User: What surface does this antibody Fv cover on its target, the OmpA-like domain of the Pseudomonas aeruginosa outer-membrane lipoprotein YfiB?

Target: EGWEFGMSSKVLFGNNLDRLNPDSRNTLTKIARALLAVDIDKVRLEGHTDNYGDEGYNQKLSERRAESVAAVFREAGMPAANIEVRGLGMSKPVADNKTRAGRSENRRVAIIVPAE

Starting antibody: VH: QVQLVQSGAEVKKPGSSVKVSCKASGGTLRDYFVHWVRQAPGQGLEWMGIIELIFDKTYYNQRFKGRVTITADESTSTAYMELSSLRSEDTAVYYCARMIFHEEDDPDDNVWGQGTLVTVSS VL: DIVMTQTPLSLSVTPGQPASISCRSSQSLLLNGVYNMLHWYLQKPGQSPQLLIYEASNRLSGVPDRFSGSGSGTDFTLKISRVEAEDVGVYYCMQTLGYLSTFGQGTKLEIK

Modelled complex:
């Protein structure tokens, strides 16, 4: 399937819903450049939420968050056609939504490098 | 610490319109849902509508649909509620509020404005 | 529209005695099978409403522990274990299940 790592929405966006903070823009730029330096120019970016709130709203928000990350990858030089963006809303939790800590872990953007 | 500061009291004639402002101080409006609620003298709270700016959506209590317009100016962190075709029964205190977040469920950001008295009299 | 019905509409309570306020909704307020989207507000005389209990049972920070909320689905209760003079005001339940919210009629609490 490839390999995957997630970044928490709090780290990426702080108190904003979909606008990256400057430190996270810098970190994402470095990640994109590191991938390109080893000839990885194809990624999938998946946004995720916890299960609080309207499912349709969370679906759209997760897509918007993943697109914010995609914009940084494009600016760093990754071809737009090679960046797949998905909003998964609350459909794929990785932690228990019944706890505050679990909800925080679920609020994330996953960066996935597909297997070849 | 976010505060919602509303425009001052207004006296209006029947048939006119009023536009109440609600400015968020110490934060932005973009990342929040803003509700409008009114309270006629001696009466309970009545929900009027909501705006959110991420996807540019407004939702209205059907009792007011057609007379209420809720807008916002993201650059000034200000929401507006305009009520048209005013009647004497529209005399009330009008509140703006951030009451509940959808995903980031931190109720410490549940903040109400101070209220704006609108008096409709001939 | 989701109709919220509070009972009683007024209470007169001797200081130190308990009080109980009921809120019933015309539909279930359970969001995503987990969250009861029912909140309790207090409006003290001359003030804007203030949040006391969110999601049926969670007490907001700074709210005295004599306030508690319970219930699920359509039937909810706010209890004050020992009423104090500062508790005077009008209590409202509010639903926020979707984008169209509604309040109950309010329950006026007075000291006897």
């Amino acid at each position: 399937e490839g390999w995957e790592f997630g970044m928490s929405s709090k780290v990426l966006f702080g108190n904003n819903l979909d606008r990256l903070n400057p430190d996270s823009r810098n970190t994402l730029t470095k990640i994109a450049r590191a991938l390109l330096a080893v000839d990885i120019d194809k990624v999938r970016l998946e946004g995720h939420t916890d299960n609080y709130g309207d499912e349709g709203y969370n679906q759209k928000l997760s897509e918007r968050r993943a697109e914010s990350v995609a914009a940084v990858f494009r600016e760093a030089g990754m071809p737009a056609a090679n960046i797949e963006v998905r909003g998964l809303g609350m459909s794929k939790p990785v932690a228990d939504n019944k706890t505050r800590a679990g909800r925080s872990e679920n609020r994330r953007v996953a960066i996935i490098v597909p297997a070849e | 610490q976010v505060q919602l500061v509303q425009s001052g009291a207004e006296v209006k004639k029947p048939g006119s319109s009023v536009k109440v402002s609600c400015k968020a101080s110490g934060g932005t409006l973009r990342d929040y849902f803003v509700h409008w609620v009114r309270q006629a003298p001696g009466q309970g709270l009545e929900w009027m509508g909501i705006i959110e700016l991420i996807f540019d959506k407004t939702y209205y209590n059907q009792r007011f649909k057609g007379r209420v317009t809720i807008t916002a100016d993201e650059s000034t962190s200000t929401a507006y509620m305009e009520l048209s075709s005013l009647r004497s029964e529209d005399t009330a205190v009008y509140y703006c509020a951030r009451m509940i977040f959808h995903e980031e469920d931190d109720p410490d950001d549940n903040v109400w404005g101070q209220g704006t008295l609108v008096t409709v009299s001939s | 529209d989701i109709v919220m019905t509070q009972t009683p509409l007024s209470l007169s309570v001797t200081p130190g005695q308990p009080a109980s306020i009921s809120c019933r909704s015309s539909q279930s307020l359970l969001l995503n099978g987990v969250y009861n989207m029912l909140h309790w507000y207090l409006q003290k005389p001359g003030q804007s409403p203030q949040l006391l209990i969110y999601e049926a049972s969670n007490r907001l920070s700074g709210v005295p522990d004599r306030f508690s909320g319970s219930g699920s689905g359509t039937d909810f209760t706010l209890k004050i274990s020992r009423v104090e003079a500062e508790d005077v005001g009008v209590y409202y339940c509010m639903q926020t299940l979707g984008y169209l919210s509604t309040f109950g009629q309010g329950t006026k609490l007075e000291i006897k």

Model: It covers the target loops around Leu17 and Tyr52, and a helical face bearing Tyr57, Lys60 and Arg64. Numbering is sequential along each chain; antibody residues are marked heavy or light, and the rest are the target's. All structures and outcomes here are computed, with no experimental confirmation.

User: What does heavy F55I+E103F do?

Model: Heavy Phe55 rests against Tyr57, Lys60 and Arg64, while heavy Glu103 pairs with Arg65 and touches Thr49 and Arg107. The mutant ranks worse than the start. The antibody shifts, with the isoleucine reaching only Lys60 and the new phenylalanine meeting Tyr52 and Arg103. Reduced helix coverage may contribute, but neither change is isolated.

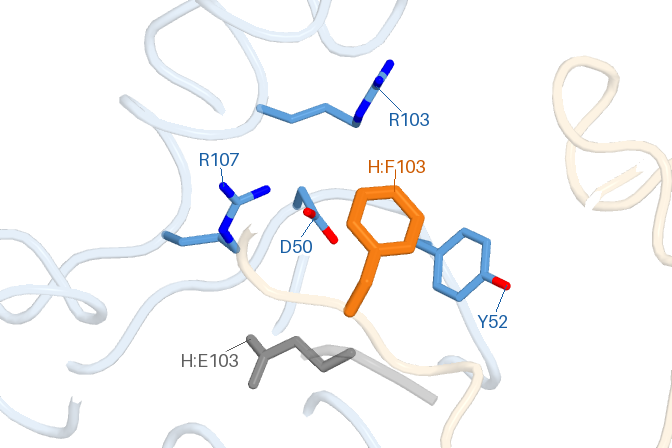
Heavy E103F is shown near Tyr52 and Arg103, with the old antibody overlaid on the new pose, the old side chain gray, the new orange and target residues blue. Throughout, dashed lines are the polar contacts of just the one model drawn; the text goes by what most predictions agree on, which may be fewer bonds.

User: And heavy R30Y?

Model: Heavy Arg30 forms a salt bridge with Asp18, close to the like charges of Arg19 and Arg64. Computed binding goes down. Tyrosine lies against Arg19, and losing the bridge may outweigh any relief from repulsion here.

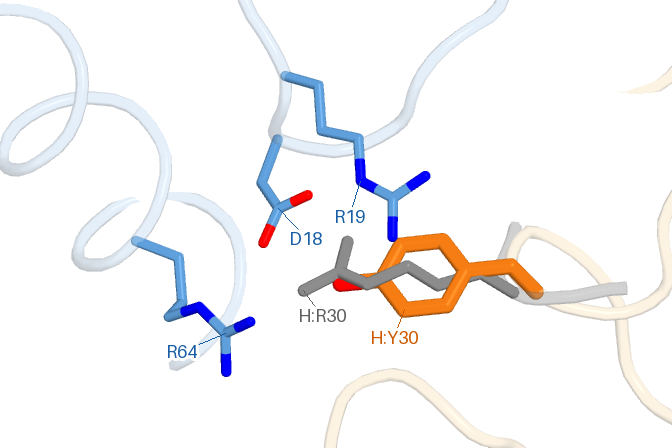
Heavy R30Y is shown with Asp18, Arg19 and Arg64.

User: What about heavy E103G + light Y35F?

Model: Heavy Glu103 pairs with Arg65; light Tyr35 hydrogen-bonds to Asn51 and leans on it and Tyr52. This ranks slightly worse, so the start remains the running best. Glycine makes little contact, and phenylalanine keeps the packing and adds Arg103 but cannot form the hydrogen bond. Either polar loss could be responsible.

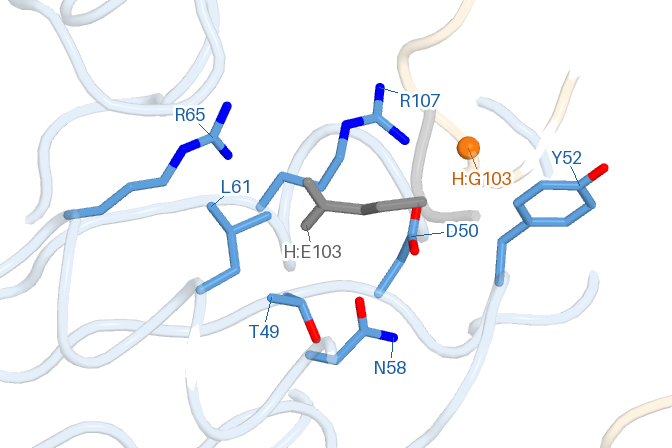
Heavy E103G is shown near Asp50, Arg65 and Arg107.

User: How does heavy K57E fare?

Model: Heavy Lys57 has no stable contact with the target. The change is predicted to be beneficial and joins the running best. Glutamate forms a salt bridge with Lys60, suggesting that an acid suits this basic stretch of helix.

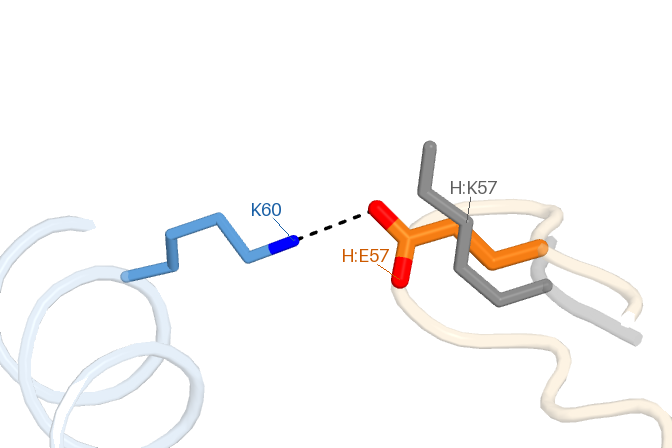
Heavy K57E is shown beside Lys60.

User: What happens with heavy R30Y+F101Q?

Model: Heavy Arg30 pairs with Asp18, and heavy Phe101 only grazes Tyr52 and Gly53. The mutant ranks worse and is set aside. Tyrosine hydrogen-bonds to Asp18, while glutamine just brushes Gly53. A neutral partner may compensate poorly for the lost charge pair in this background.

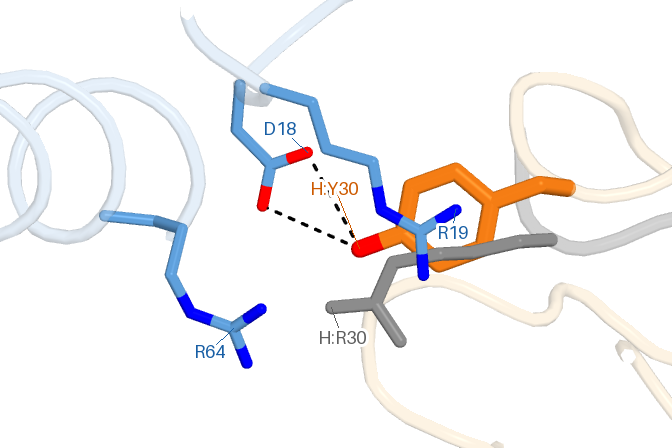
Heavy R30Y appears with Asp18, Arg19 and Arg64.

User: And heavy F101Q + light Y99F?

Model: Heavy Phe101 makes only glancing contact, while light Tyr99 touches and hydrogen-bonds to Asp54. Computed binding goes up slightly, and both changes carry forward. Glutamine stays peripheral; phenylalanine gives up the hydrogen bond but lies against Asp54 and Tyr57. The hydroxyl seems dispensable, though neither change can take sole credit.

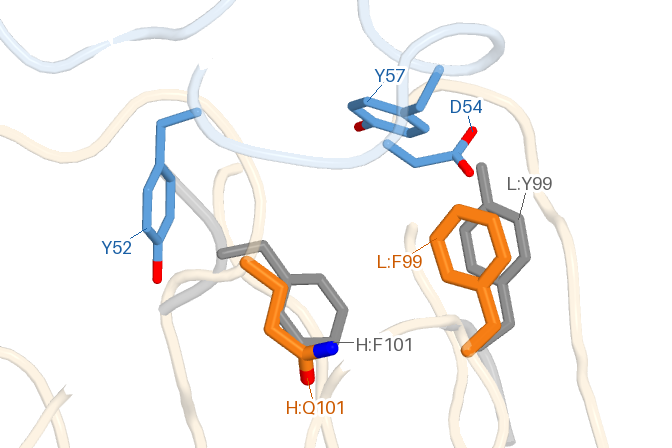
Light Y99F and heavy F101Q are shown with Tyr52, Asp54 and Tyr57.

User: What about heavy I54D + light N32K?

Model: Heavy Ile54 sits against Leu17 and Asp18. Light Asn32 hydrogen-bonds to the backbone of Asn51 and Gly53 and touches Met90. The pair is predicted to be strongly deleterious and is dropped. The antibody cannot be placed reliably, so its new contacts are unknown. Aspartate may be repelled by Asp18, and lysine may be too long to preserve the backbone bonds.

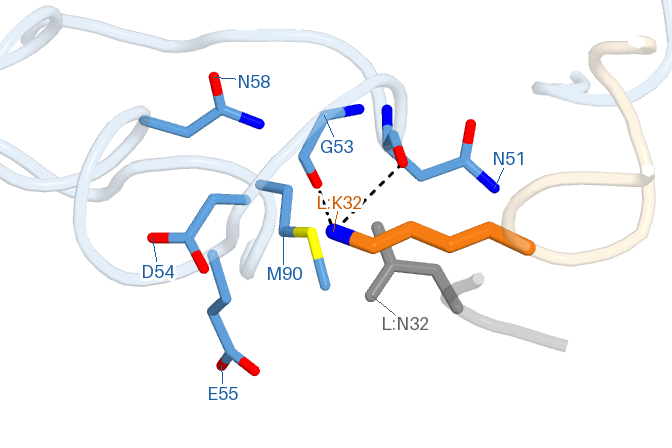
Light N32K is shown near Asn51, Gly53 and Met90.

User: What does heavy R30Y do alone on the current running best?

Model: Heavy Arg30 still bridges to Asp18. The change is expected to reduce affinity, so arginine stays. Tyrosine hydrogen-bonds to Asp18 and contacts both it and Arg19, apparently too little here to replace the salt bridge.

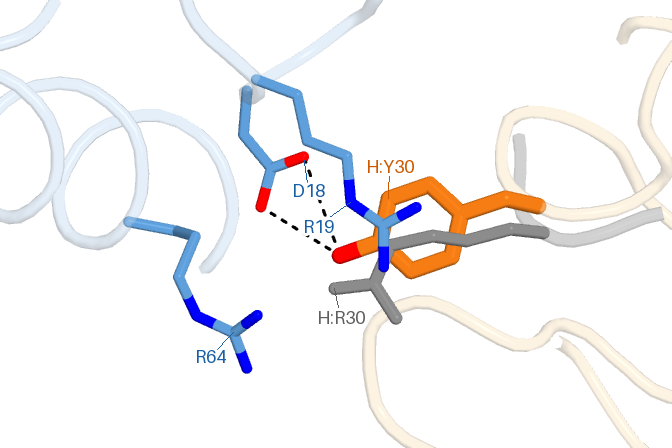
Heavy R30Y is drawn beside Asp18, Arg19 and Arg64.

User: And heavy E52I?

Model: Heavy Glu52 touches Tyr57 and hydrogen-bonds to it. The mutant ranks slightly better and becomes the running best. Isoleucine keeps the packing without the bond, which suggests that this ring prefers a nonpolar neighbor.

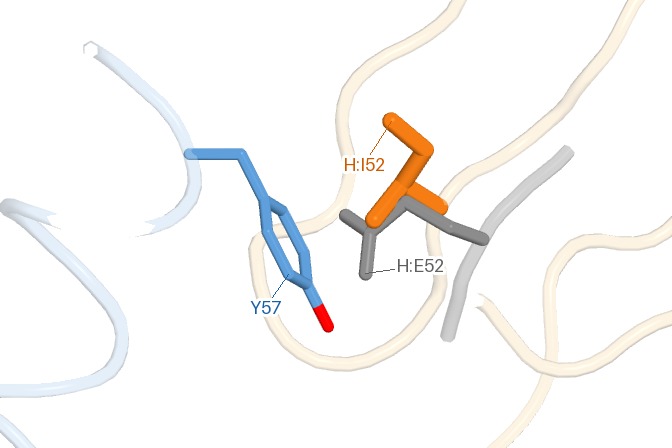
Heavy E52I is shown beside Tyr57.

User: How about heavy E103G + light V34A?

Model: Heavy Glu103 pairs with Arg65 and touches Arg107; light Val34 skims Asn51. The pair is predicted to be neutral and is not kept. Both new residues make little contact, but heavy Glu104 takes over the bridge to Arg65, possibly offsetting the loss.

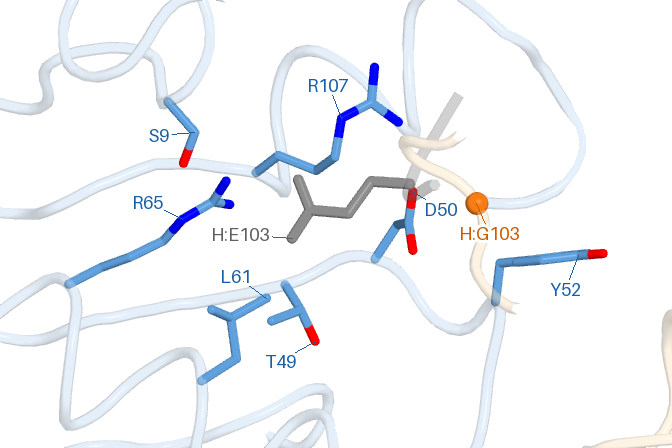
Heavy E103G appears with Tyr52, Arg65 and Arg107.

User: What does heavy T28E + light M37Y do?

Model: Heavy Thr28 hardly reaches Arg19, and light Met37 rests on Tyr52. Computed binding goes down, leaving the running best unchanged. Glutamate gains a salt bridge with Arg19, and tyrosine bonds to the Gly53 backbone. However, light Leu31 loses Gly53, and light Asn32 loses its Gly53 bond and Met90 contact. The bulkier ring may displace neighbors that already fit this loop.

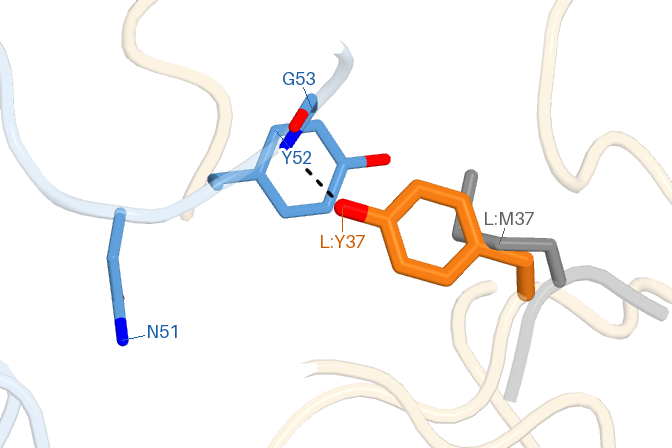
Light M37Y is shown with Asn51, Tyr52 and Gly53.

User: And heavy R30Y+D106N?

Model: Heavy Arg30 pairs with Asp18 near Arg19 and Arg64, while heavy Asp106 has no lasting target contact. This ranks slightly better, and both changes are kept. Tyrosine now hydrogen-bonds to Arg64 as well as Asp18, and lies against Asp18 and Arg19; asparagine makes no steady contact either. The Arg64 bond, absent from the earlier tyrosine mutants, may help. So might removing the aspartate's charge or having heavy Ile52 in place, and these possibilities cannot be separated.

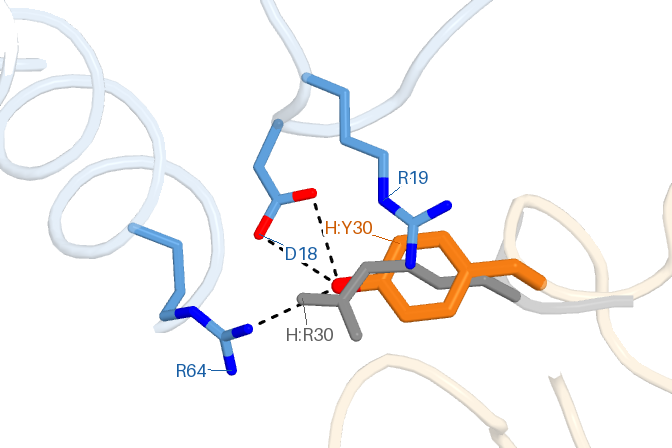
Heavy R30Y is pictured with Asp18, Arg19 and Arg64.

User: What about light F99N?

Model: Light Phe99 lies against Asp54. The change is predicted to be deleterious and is dropped. Asparagine has no consistent partner, heavy Ile52 loses Tyr57, and heavy Glu74 loses its bridge to Arg19. Although other contacts form, the ring probably helps seat the antibody.

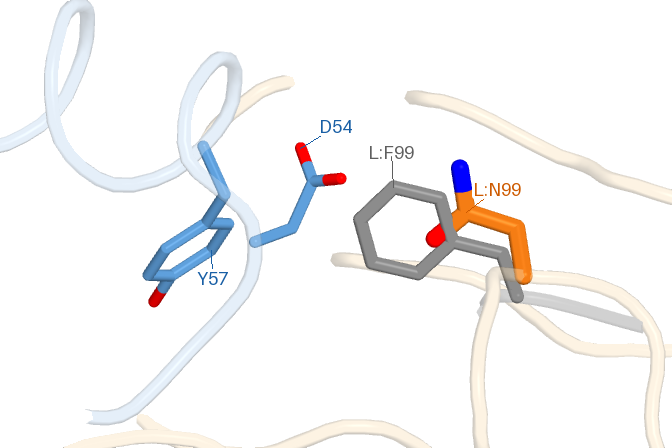
Light F99N is shown with Asp54 and Tyr57.

User: How does heavy I52E fare?

Model: Heavy Ile52 rests on Tyr57. The reversal ranks worse, so isoleucine stays. Glutamate restores the hydrogen bond to Tyr57, but heavy Ile54 loses its Asp18 contact and its backbone bond to Arg64. Both directions of this swap point to a nonpolar preference.

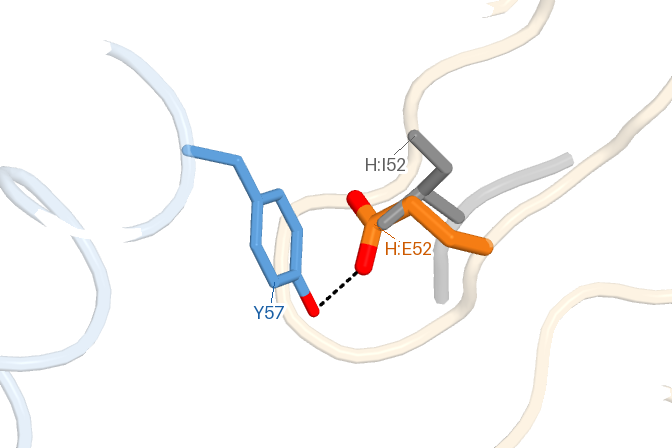
Heavy I52E appears beside Tyr57.

User: And heavy E104G?

Model: Heavy Glu104 forms a salt bridge with Arg103. Computed binding is about the same, and the change is not kept. Glycine only brushes Asp50 and Arg107, while heavy Asp105 gains a bridge to Arg107. Neighboring acids in this loop seem able to cover for one another.

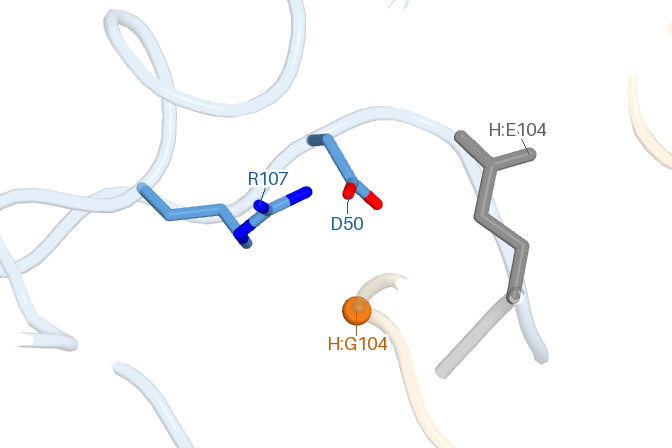
Heavy E104G is shown near Asp50 and Arg107, with the old antibody overlaid on the new pose.

User: Which design ranks best overall?

Model: The one carrying heavy R30Y+E52I+K57E+F101Q+D106N and light Y99F, which ranks far better than the start.

Its sequence is: VH: QVQLVQSGAEVKKPGSSVKVSCKASGGTLYDYFVHWVRQAPGQGLEWMGIIILIFDETYYNQRFKGRVTITADESTSTAYMELSSLRSEDTAVYYCARMIQHEEDNPDDNVWGQGTLVTVSS VL: DIVMTQTPLSLSVTPGQPASISCRSSQSLLLNGVYNMLHWYLQKPGQSPQLLIYEASNRLSGVPDRFSGSGSGTDFTLKISRVEAEDVGVYYCMQTLGFLSTFGQGTKLEIK

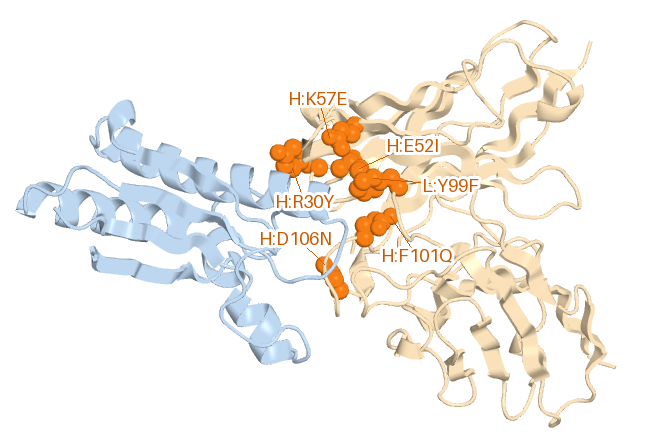
The final complex is shown with the target pale blue, the antibody pale orange and side chains that differ from the start as orange spheres.

User: What does this target want from a binder?

Model: The predictions favor nonpolar packing around Tyr57 from heavy Phe33, Ile52 and Phe55, with heavy Ile54 against Leu17 and an acid at heavy 57 facing Lys60. On the Tyr52 loop, they favor an aromatic ring at light 99 beside Asp54, and retain the hydrogen bonds of light Asn32, Tyr35 and Glu55. Heavy 30 depends on context: tyrosine comes out ahead only in the combination where it bonds to both Asp18 and Arg64. The salt bridges of heavy Glu103 and Glu104 each appear replaceable.

They argue against glutamate at heavy 52 and asparagine at light 99. With less certainty, because those changes come in pairs, they also discourage shrinking heavy Phe55, enlarging light Met37, or putting charges at heavy 54 and light 32. An added polar contact is not expected to enhance affinity when it unsettles the fit around it.